Researcher: The target is a DUF4232 domain-containing protein from Nocardia, with this sequence: MRFGRYGYRTAAVVLLGASAATTLAGCAQRDSGTAPSARPATETPAAQSPSPQHTPTPGPTTAAPAVVACRPRQLDITAHTLSPGMMHRGVELSFALAPDTPPCTIGGYPGVDTGEGGPVLHARRTPRGYMGGLPRDDDTPPVVTVLPGRPARAVVEGSAMGPAGEDCPLYTSLDVTAPDSTDTRTVHTTIDTCALEVHPVTG

The starting design is an 81-residue minibinder: DKKERYKNKLDKLFYKYAKKVIKFMKENGLFNLDLVELLFETFEILFDFFVENLSEDEFDELEKIVKEFAKAYKEYAKKQR

Here is the predicted structure of the unmutated complex.
């Protein structure tokens, strides 16, 4: 068997043809137990806080409040289309600080619905997919500090072909809500998809 | 970027090829959603392998091969009817 251009040509054709022929074989249906391990660690340690007496030294402390969640108007939301791959489609959302705003934190899943182009799709929350998301074996969404010039990002993805080979609508906008917010923004971008997923925000 | 352009071309070629395979399955009583999912997963592995391992010239050659194969498959499918 020759490698190089000739062997590569033959291998490519055989692999594509063999993939089509695989439809003959598999009839084994597999019932896999879904194991969504949600562990809500909601224990209320009723710790009586023996907090220090009321010596409120708070006054003008501006150096300490490091972790303040972003308010909706602190963020500018933009989008750009990712390169497609094997019918996967993606949009990367960017959550950037608005001008002259202090750093803030964001974490969790954005809300994403499709806008113009077809029936409304609501993005399902998934930790990762083909186009992005969290590292394998770590489903915990991080808390990201948004800094000037360092936006947070999230990937929205879908598939350009439906499960029965259907074509999918071309959407020309998305309605995006930052995590833990009710302020929805329309971003203009394109995605052709029959179903929608969104992954957590990352740095 | 040239690699992203070739990635886009491959995506379009694989899209068209998958449509033809699914059409063939439907026309011949072989359609099954689990088999279509297996097809997508297999094509995804091949796509990723090609994107990671092919040079620019090899992308061009692959595009030619896939187009030639699609033509031959279409002619074969017509004769089976």
């Amino acid at each position: 068997m020759r490698f190089g251009r000739y062997g590569y040509r033959t291998a490519a054709v055989v692999l594509l043809g063999a993939s089509a022929a695989t439809t003959l074989a598999g009839c084994a249906q597999r019932d896999s137990g879904t194991a969504p391990s949600a562990r809500p660690a909601t224990e209320t340690p009723a710790a009586q806080s023996p907090s220090p007496q009321h010596t409120p030294t708070p006054g003008p402390t501006t150096a300490a409040p490091a972790v303040v969640a972003c308010r909706p108007r602190q963020l500018d939301i933009t989008a750009h289309t990712l390169s497609p791959g094997m019918m996967h489609r993606g949009v990367e959302l960017s959550f950037a600080l608005a001008p002259d705003t202090p750093p803030c934190t964001i974490g969790g899943y954005p809300g994403v619905d499709t806008g113009e182009g077809g029936p409304v799709l609501h993005a399902r929350r998934t930790p990762r997919g083909y186009m992005g998301g969290l590292p394998r074996d770590d489903d915990t969404p991080p808390v990201v500090t948004v800094l000037p010039g360092r936006p947070a990002r999230a990937v929205v993805e879908g598939s350009a072909m439906g499960p029965a080979g259907e074509d999918c609508p071309l959407y020309t906008s998305l309605d995006v809500t930052a995590p833990d917010s009710t302020d929805t923004r329309t971003v203009h971008t394109t995605i052709d998809t029959c179903a929608l997923e969104v992954h957590p925000v990352t740095g | 970027d040239k690699k992203e352009r070739y990635k886009n071309k491959l995506d379009k070629l694989f899209y068209k090829y998958a449509k033809k395979v699914i059409k063939f399955m439907k026309e011949n009583g072989l359609f099954n959603l689990d088999l279509v999912e297996l097809l997508f997963e297999t094509f995804e592995i091949l796509f990723d392998f090609f994107v990671e391992n092919l040079s620019e010239d090899e992308f061009d050659e692959l595009e030619k091969i896939v187009k030639e194969f699609a033509k031959a498959y279409k002619e074969y499918a017509k004769k089976q009817r």

Where do they meet?

Modeller: Binder helices 1 and 2 lie against target S83 to R89, Y130, and a loop running from A160 to D167. Other contacts, some from binder helix 3, reach the target's N-terminal stretch between Y8 and G26. Every structure and outcome here comes from computation, and no affinity is measured.

Researcher: The starting design is the current lead. Its E61, in helix 3, only grazes target Y8 and R9. Is the E61->Q variant predicted to bind worse?

Modeller: No, it is predicted to be equivalent. Q61 has no steady contact, and the pose shifts, shedding contacts with target L15, L16 and S19. The charge seems dispensable.

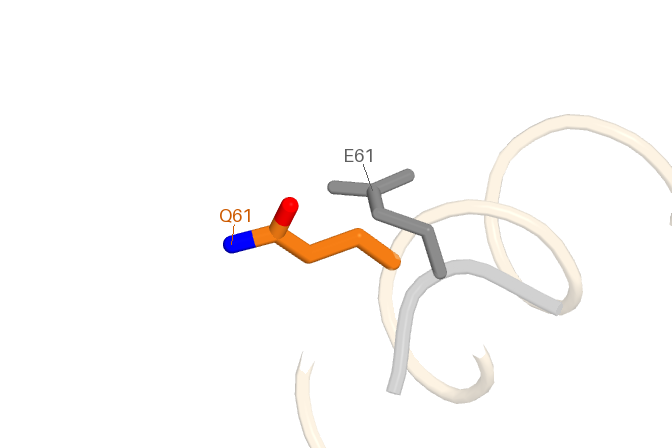
E61->Q, with no target residue near enough to draw; close-ups show the old side chain in gray, the new in orange and target residues in blue. Throughout, dashed lines are the polar contacts of just the one model drawn; some don't hold up in repeat predictions, and the text doesn't count them.

Researcher: Binder F47, in helix 2, rests on target G85 and M86. Would F47->Y count as affinity-maturing in the model?

Modeller: No, predicted affinity stays flat. Y47 covers the same residues, probably because the aromatic ring is preserved, and its hydroxyl gains no hydrogen bond to the target.

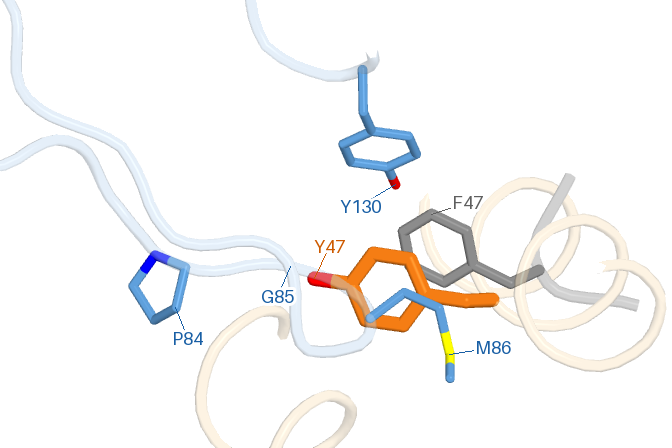
F47->Y beside target P84, G85, M86 and Y130.

Researcher: Next door, binder D48 touches and hydrogen-bonds to target Y130. Would swapping the current lead for D48->Y improve our hit?

Modeller: No, it is predicted to be a lateral change. The pose shifts and Y48 finds no steady partner, which suggests the bond to Y130 is not essential.

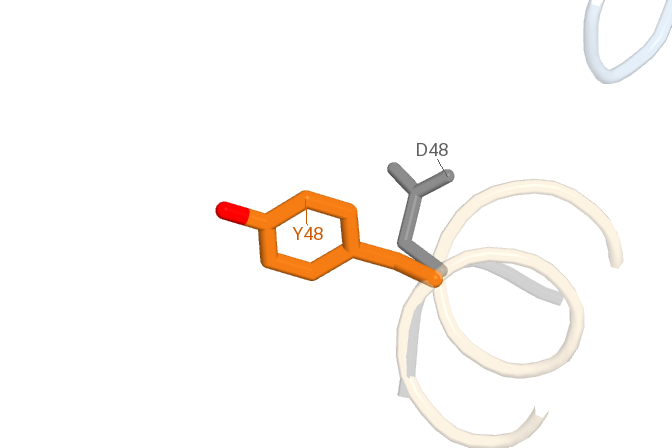
D48->Y, with the old binder laid onto the new pose and no target residue in range.

Researcher: Binder D34, in helix 2, has no regular contact with the target. Would D34->N make the binder better?

Modeller: Probably not; it looks unchanged in the prediction. N34 makes no lasting contact either, so removing the charge apparently matters little.

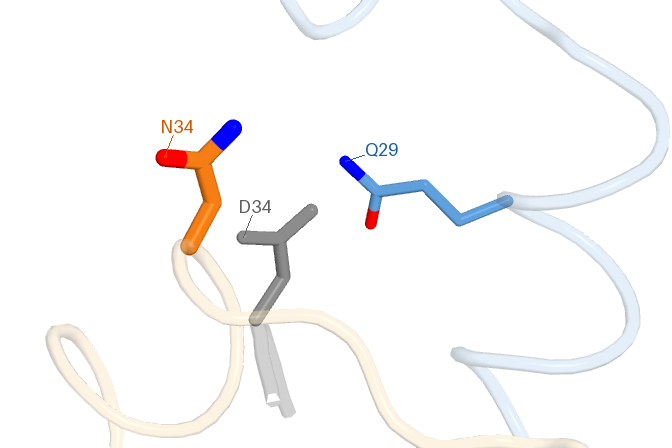
D34->N near target Q29.

Researcher: Binder A18, in helix 1, sits against target M87 and M161. Does A18->Y weaken predicted binding?

Modeller: No, modelled binding looks unaffected. Y18 touches both methionines. Binder F40 gains target M86 and H88, while contacts with target A164 and G165 are lost, so gains and losses may cancel.

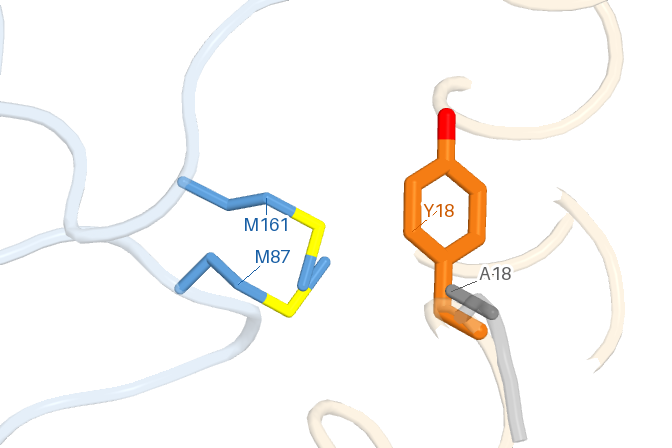
A18->Y against target M87 and M161.

Researcher: Binder D11, in helix 1, touches target G85, hydrogen-bonds to the backbone of M86 and M87, and forms a salt bridge with R89. Is D11->T predicted to bind worse than the current lead?

Modeller: Yes, far worse in the prediction, and no reliable pose emerges. Aspartate can accept backbone hydrogen bonds while pairing with arginine. Neutral, branched threonine probably cannot reproduce that network.

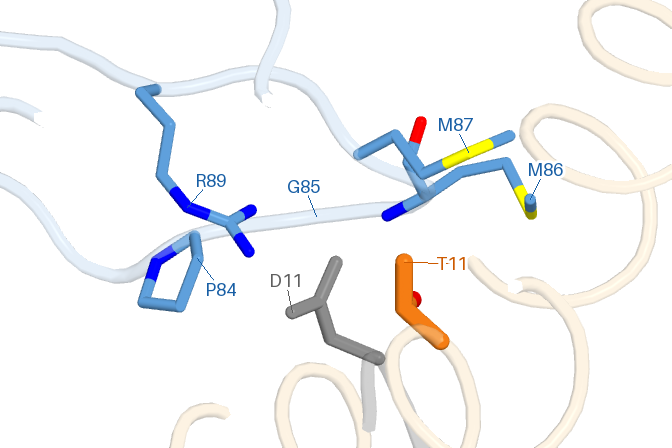
D11->T laid onto the earlier pose, beside target P84 to M87 and R89.

Researcher: Binder L39, in helix 2, leans on target S19. Would L39->Y be considered an affinity-maturing substitution?

Modeller: No, it erodes predicted affinity. Y39 touches target T23 instead. New contacts form along the N-terminal stretch, but binder L33 loses target A164 and binder F40 loses target M161. The bulkier ring may trade useful loop packing for less useful contacts.

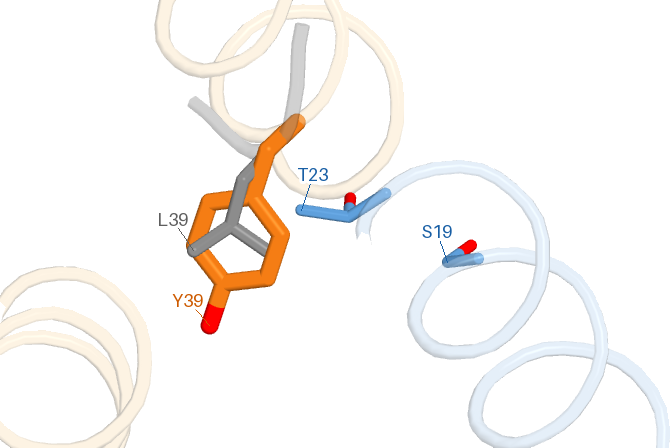
L39->Y beside target S19 and T23.

Researcher: Binder K26, in helix 1, hydrogen-bonds to the backbone of target A164. Would moving to K26->E improve our hit?

Modeller: No, the prediction makes it a sideways move. E26 only brushes A164. Glutamate cannot donate lysine's hydrogen bond, but that bond seems to contribute little.

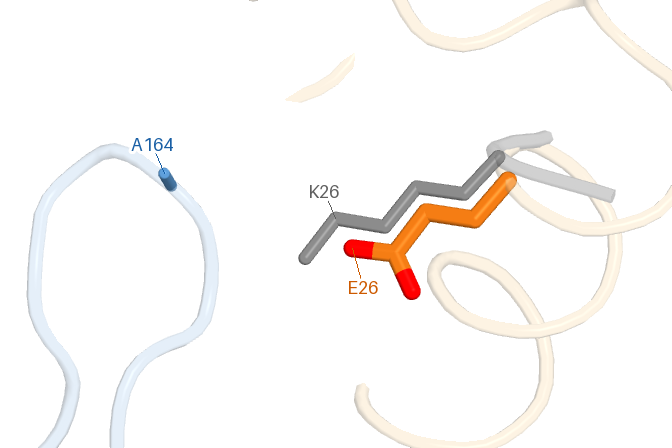
K26->E beside target A164.

Researcher: Binder Y15, in helix 1, nestles against target M87, A160 and M161 and hydrogen-bonds to D167. Would Y15->W make the binder better?

Modeller: Probably not; it looks far worse, with no dependable predicted pose. Tyrosine offers a ring for the methionines and a hydroxyl for the aspartate. Tryptophan lacks that hydroxyl and may also be too wide.

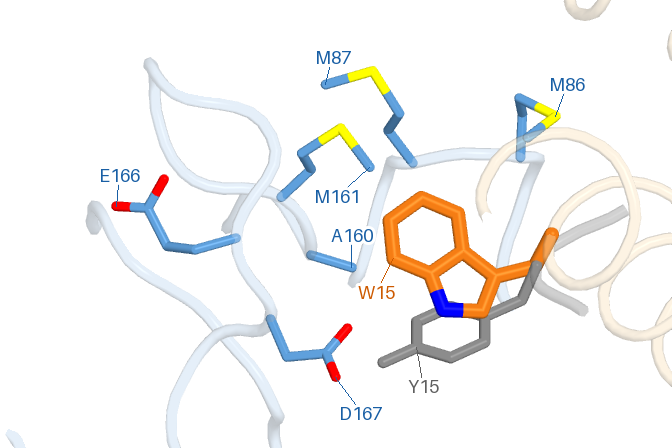
Y15->W among target M86, M87, A160, M161, E166 and D167.

Researcher: Back to binder F47, lying on target G85 and M86. Does F47->L weaken predicted binding?

Modeller: Yes, predicted binding drops sharply, and the model cannot place the binder with confidence. Since tyrosine is tolerated, the likely need is an aromatic face. Glycine leaves its backbone exposed, and a flat ring can cover it better than branched leucine.

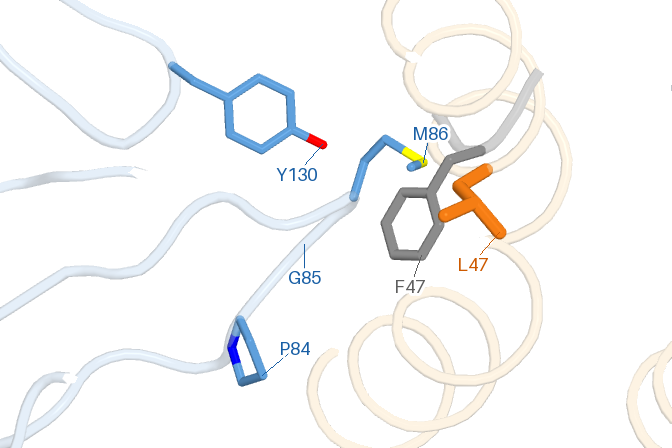
F47->L laid onto the earlier pose, beside target P84, G85, M86 and Y130.

Researcher: Binder I22, in helix 1, presses on target G165. Is the I22->H variant expected to bind worse?

Modeller: Yes, it is predicted to be much worse, and the pose becomes uncertain. A polar ring may fit poorly where isoleucine meets the loop, or it may disturb the binder's own helix packing.

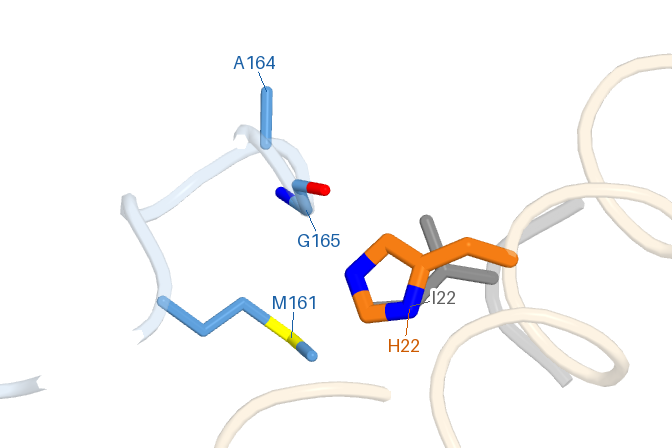
I22->H laid onto the earlier pose, near target M161, A164 and G165.

Researcher: Binder F50, in helix 2, makes no consistent target contact. Would F50->L mature affinity in the model?

Modeller: No, computed affinity stays level. L50 likewise has no steady partner. Contacts with target L16 and S19 drop away elsewhere at no apparent cost.

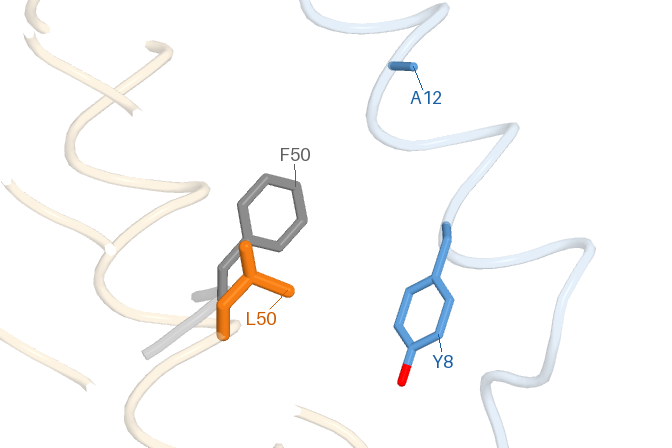
F50->L near target Y8 and A12.

Researcher: Binder N8, in helix 1, lies against target P84. Would replacing the current lead with N8->L improve our hit?

Modeller: Yes, it is a predicted improvement, and it becomes the current lead. L8 still touches P84, and a nonpolar side chain plausibly suits the proline ring better than an amide. The pose also shifts: binder K7 gains a hydrogen bond to target S83 and binder V66 reaches target L15, while contacts with target L16, S19 and A164 go.

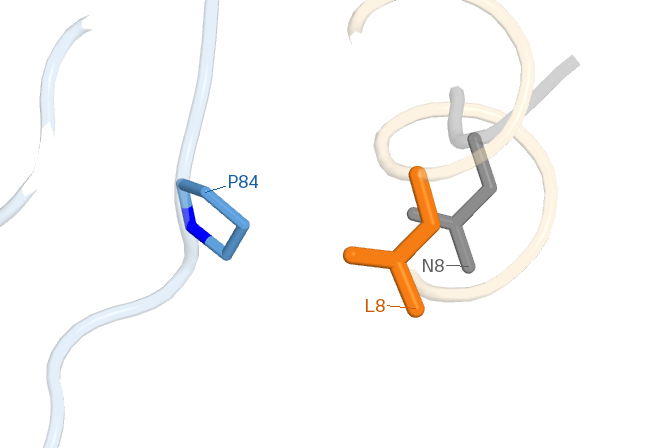
N8->L against target P84.

Researcher: In this lead, binder L62 in helix 3 just skims target A11. Would L62->N make the binder better?

Modeller: Probably, yes. It is predicted to bind better, so the current lead now carries L8 and N62. N62 has no steady target contact, the pose shifts, and the new K7 and V66 contacts disappear. The contacts do not explain this gain.

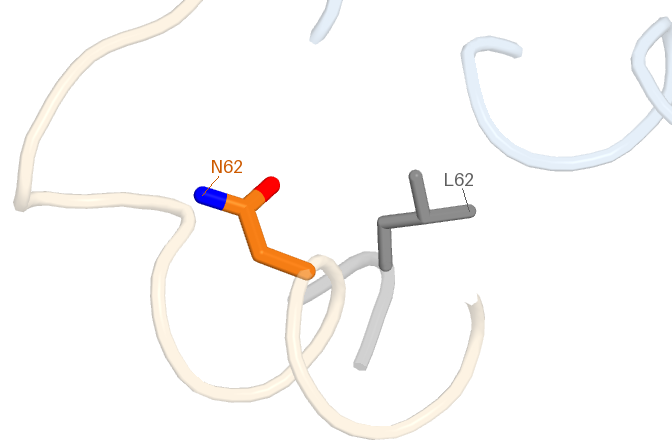
L62->N, with the old binder laid onto the new pose and no target residue close enough to show.

Researcher: Binder F47 still covers target G85 and M86. Does F47->W weaken predicted binding?

Modeller: No, computed binding looks about the same, so F47 stays. W47 keeps both contacts and adds target P84. As the pose shifts, binder D11 moves from target G85 to P84 and loses its bond to the M86 backbone. All three aromatic residues are tolerated, supporting the idea that a flat ring matters here.

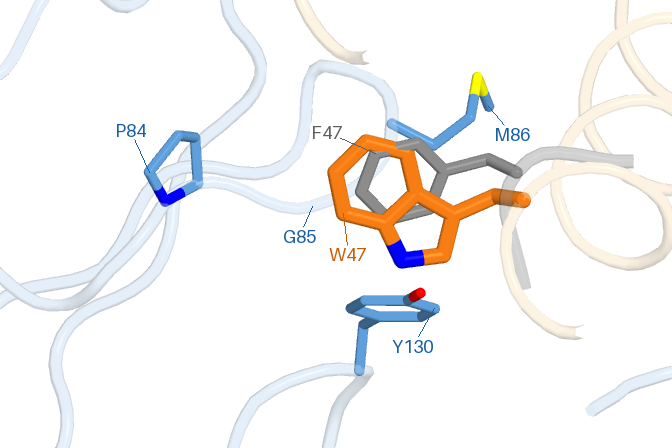
F47->W beside target P84, G85, M86 and Y130.

Researcher: Binder E44, in helix 2, contacts target M86, H88 and Y130 and hydrogen-bonds to H88. Is E44->I predicted to bind worse than the current lead?

Modeller: Yes, it is predicted to be worse. In a shifted pose, I44 keeps M86 and Y130 but loses H88 altogether. Glutamate probably suits this spot because its stem packs while its tip bonds to histidine, and isoleucine can only pack.

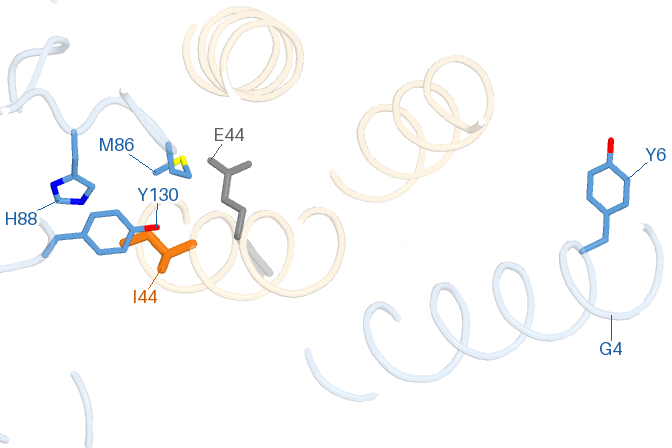
E44->I among target G4, Y6, M86, H88 and Y130.

Researcher: Binder E4, in helix 1, hydrogen-bonds to target S83. Would E4->H be an affinity-maturing substitution?

Modeller: Yes, it matures predicted affinity and joins the current lead. H4 keeps a hydrogen bond to S83 and also packs against it, which may explain the gain. Binder K7 and D11 now touch target P84, and binder L33 regains A164. Meanwhile D11 gives up G85 and its M86 backbone bond, and binder A18 loses M87.

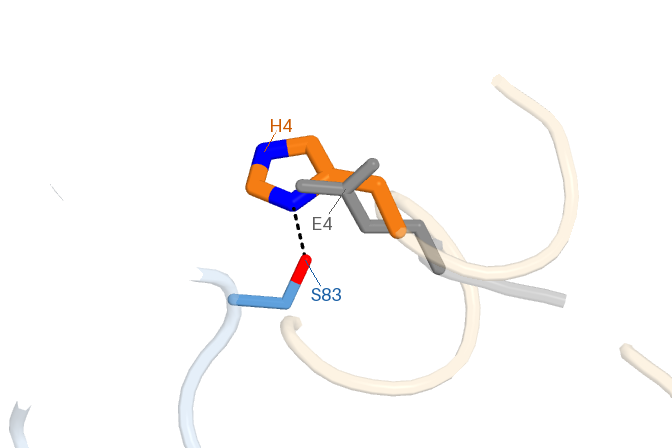
E4->H beside target S83.

Researcher: Which design comes out best overall?

Modeller: The one carrying N8->L, L62->N and E4->H. It is predicted to bind far better than the starting design, with a confidently modelled interface. Its sequence is: DKKHRYKLKLDKLFYKYAKKVIKFMKENGLFNLDLVELLFETFEILFDFFVENLSEDEFDENEKIVKEFAKAYKEYAKKQR

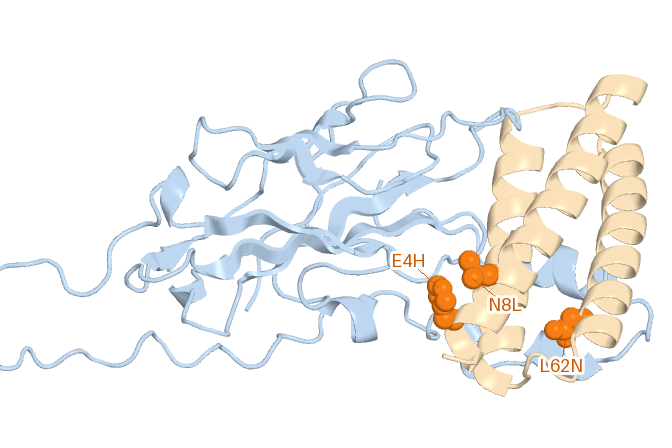
The final complex, with the target in pale blue, the binder in pale orange and the substituted side chains as orange spheres.

Researcher: What does this target want from a binder?

Modeller: The predictions favor helices 1 and 2 gripping target S83 to R89 and the loop from M161 to D167. The polar anchors are binder D11, for the M87 backbone and R89, binder Y15, for the methionines and D167, and binder E44, for H88. The predictions also favor an aromatic ring at binder position 47 over target G85 and M86, and nonpolar isoleucine at 22 against G165.

Toward the start of helix 1, they favor leucine at 8 on target P84 and histidine at 4 on S83. Asparagine at 62 helps for unclear reasons. Binder positions 18, 26, 34, 48, 50 and 61 tolerate the substitutions tried, without predicted gain.

The substitutions to avoid are D11->T, Y15->W, I22->H and F47->L, which carry large predicted losses, followed by E44->I and L39->Y. Nothing here favors chasing the target's N-terminal stretch, since the best design keeps no steady contact with it.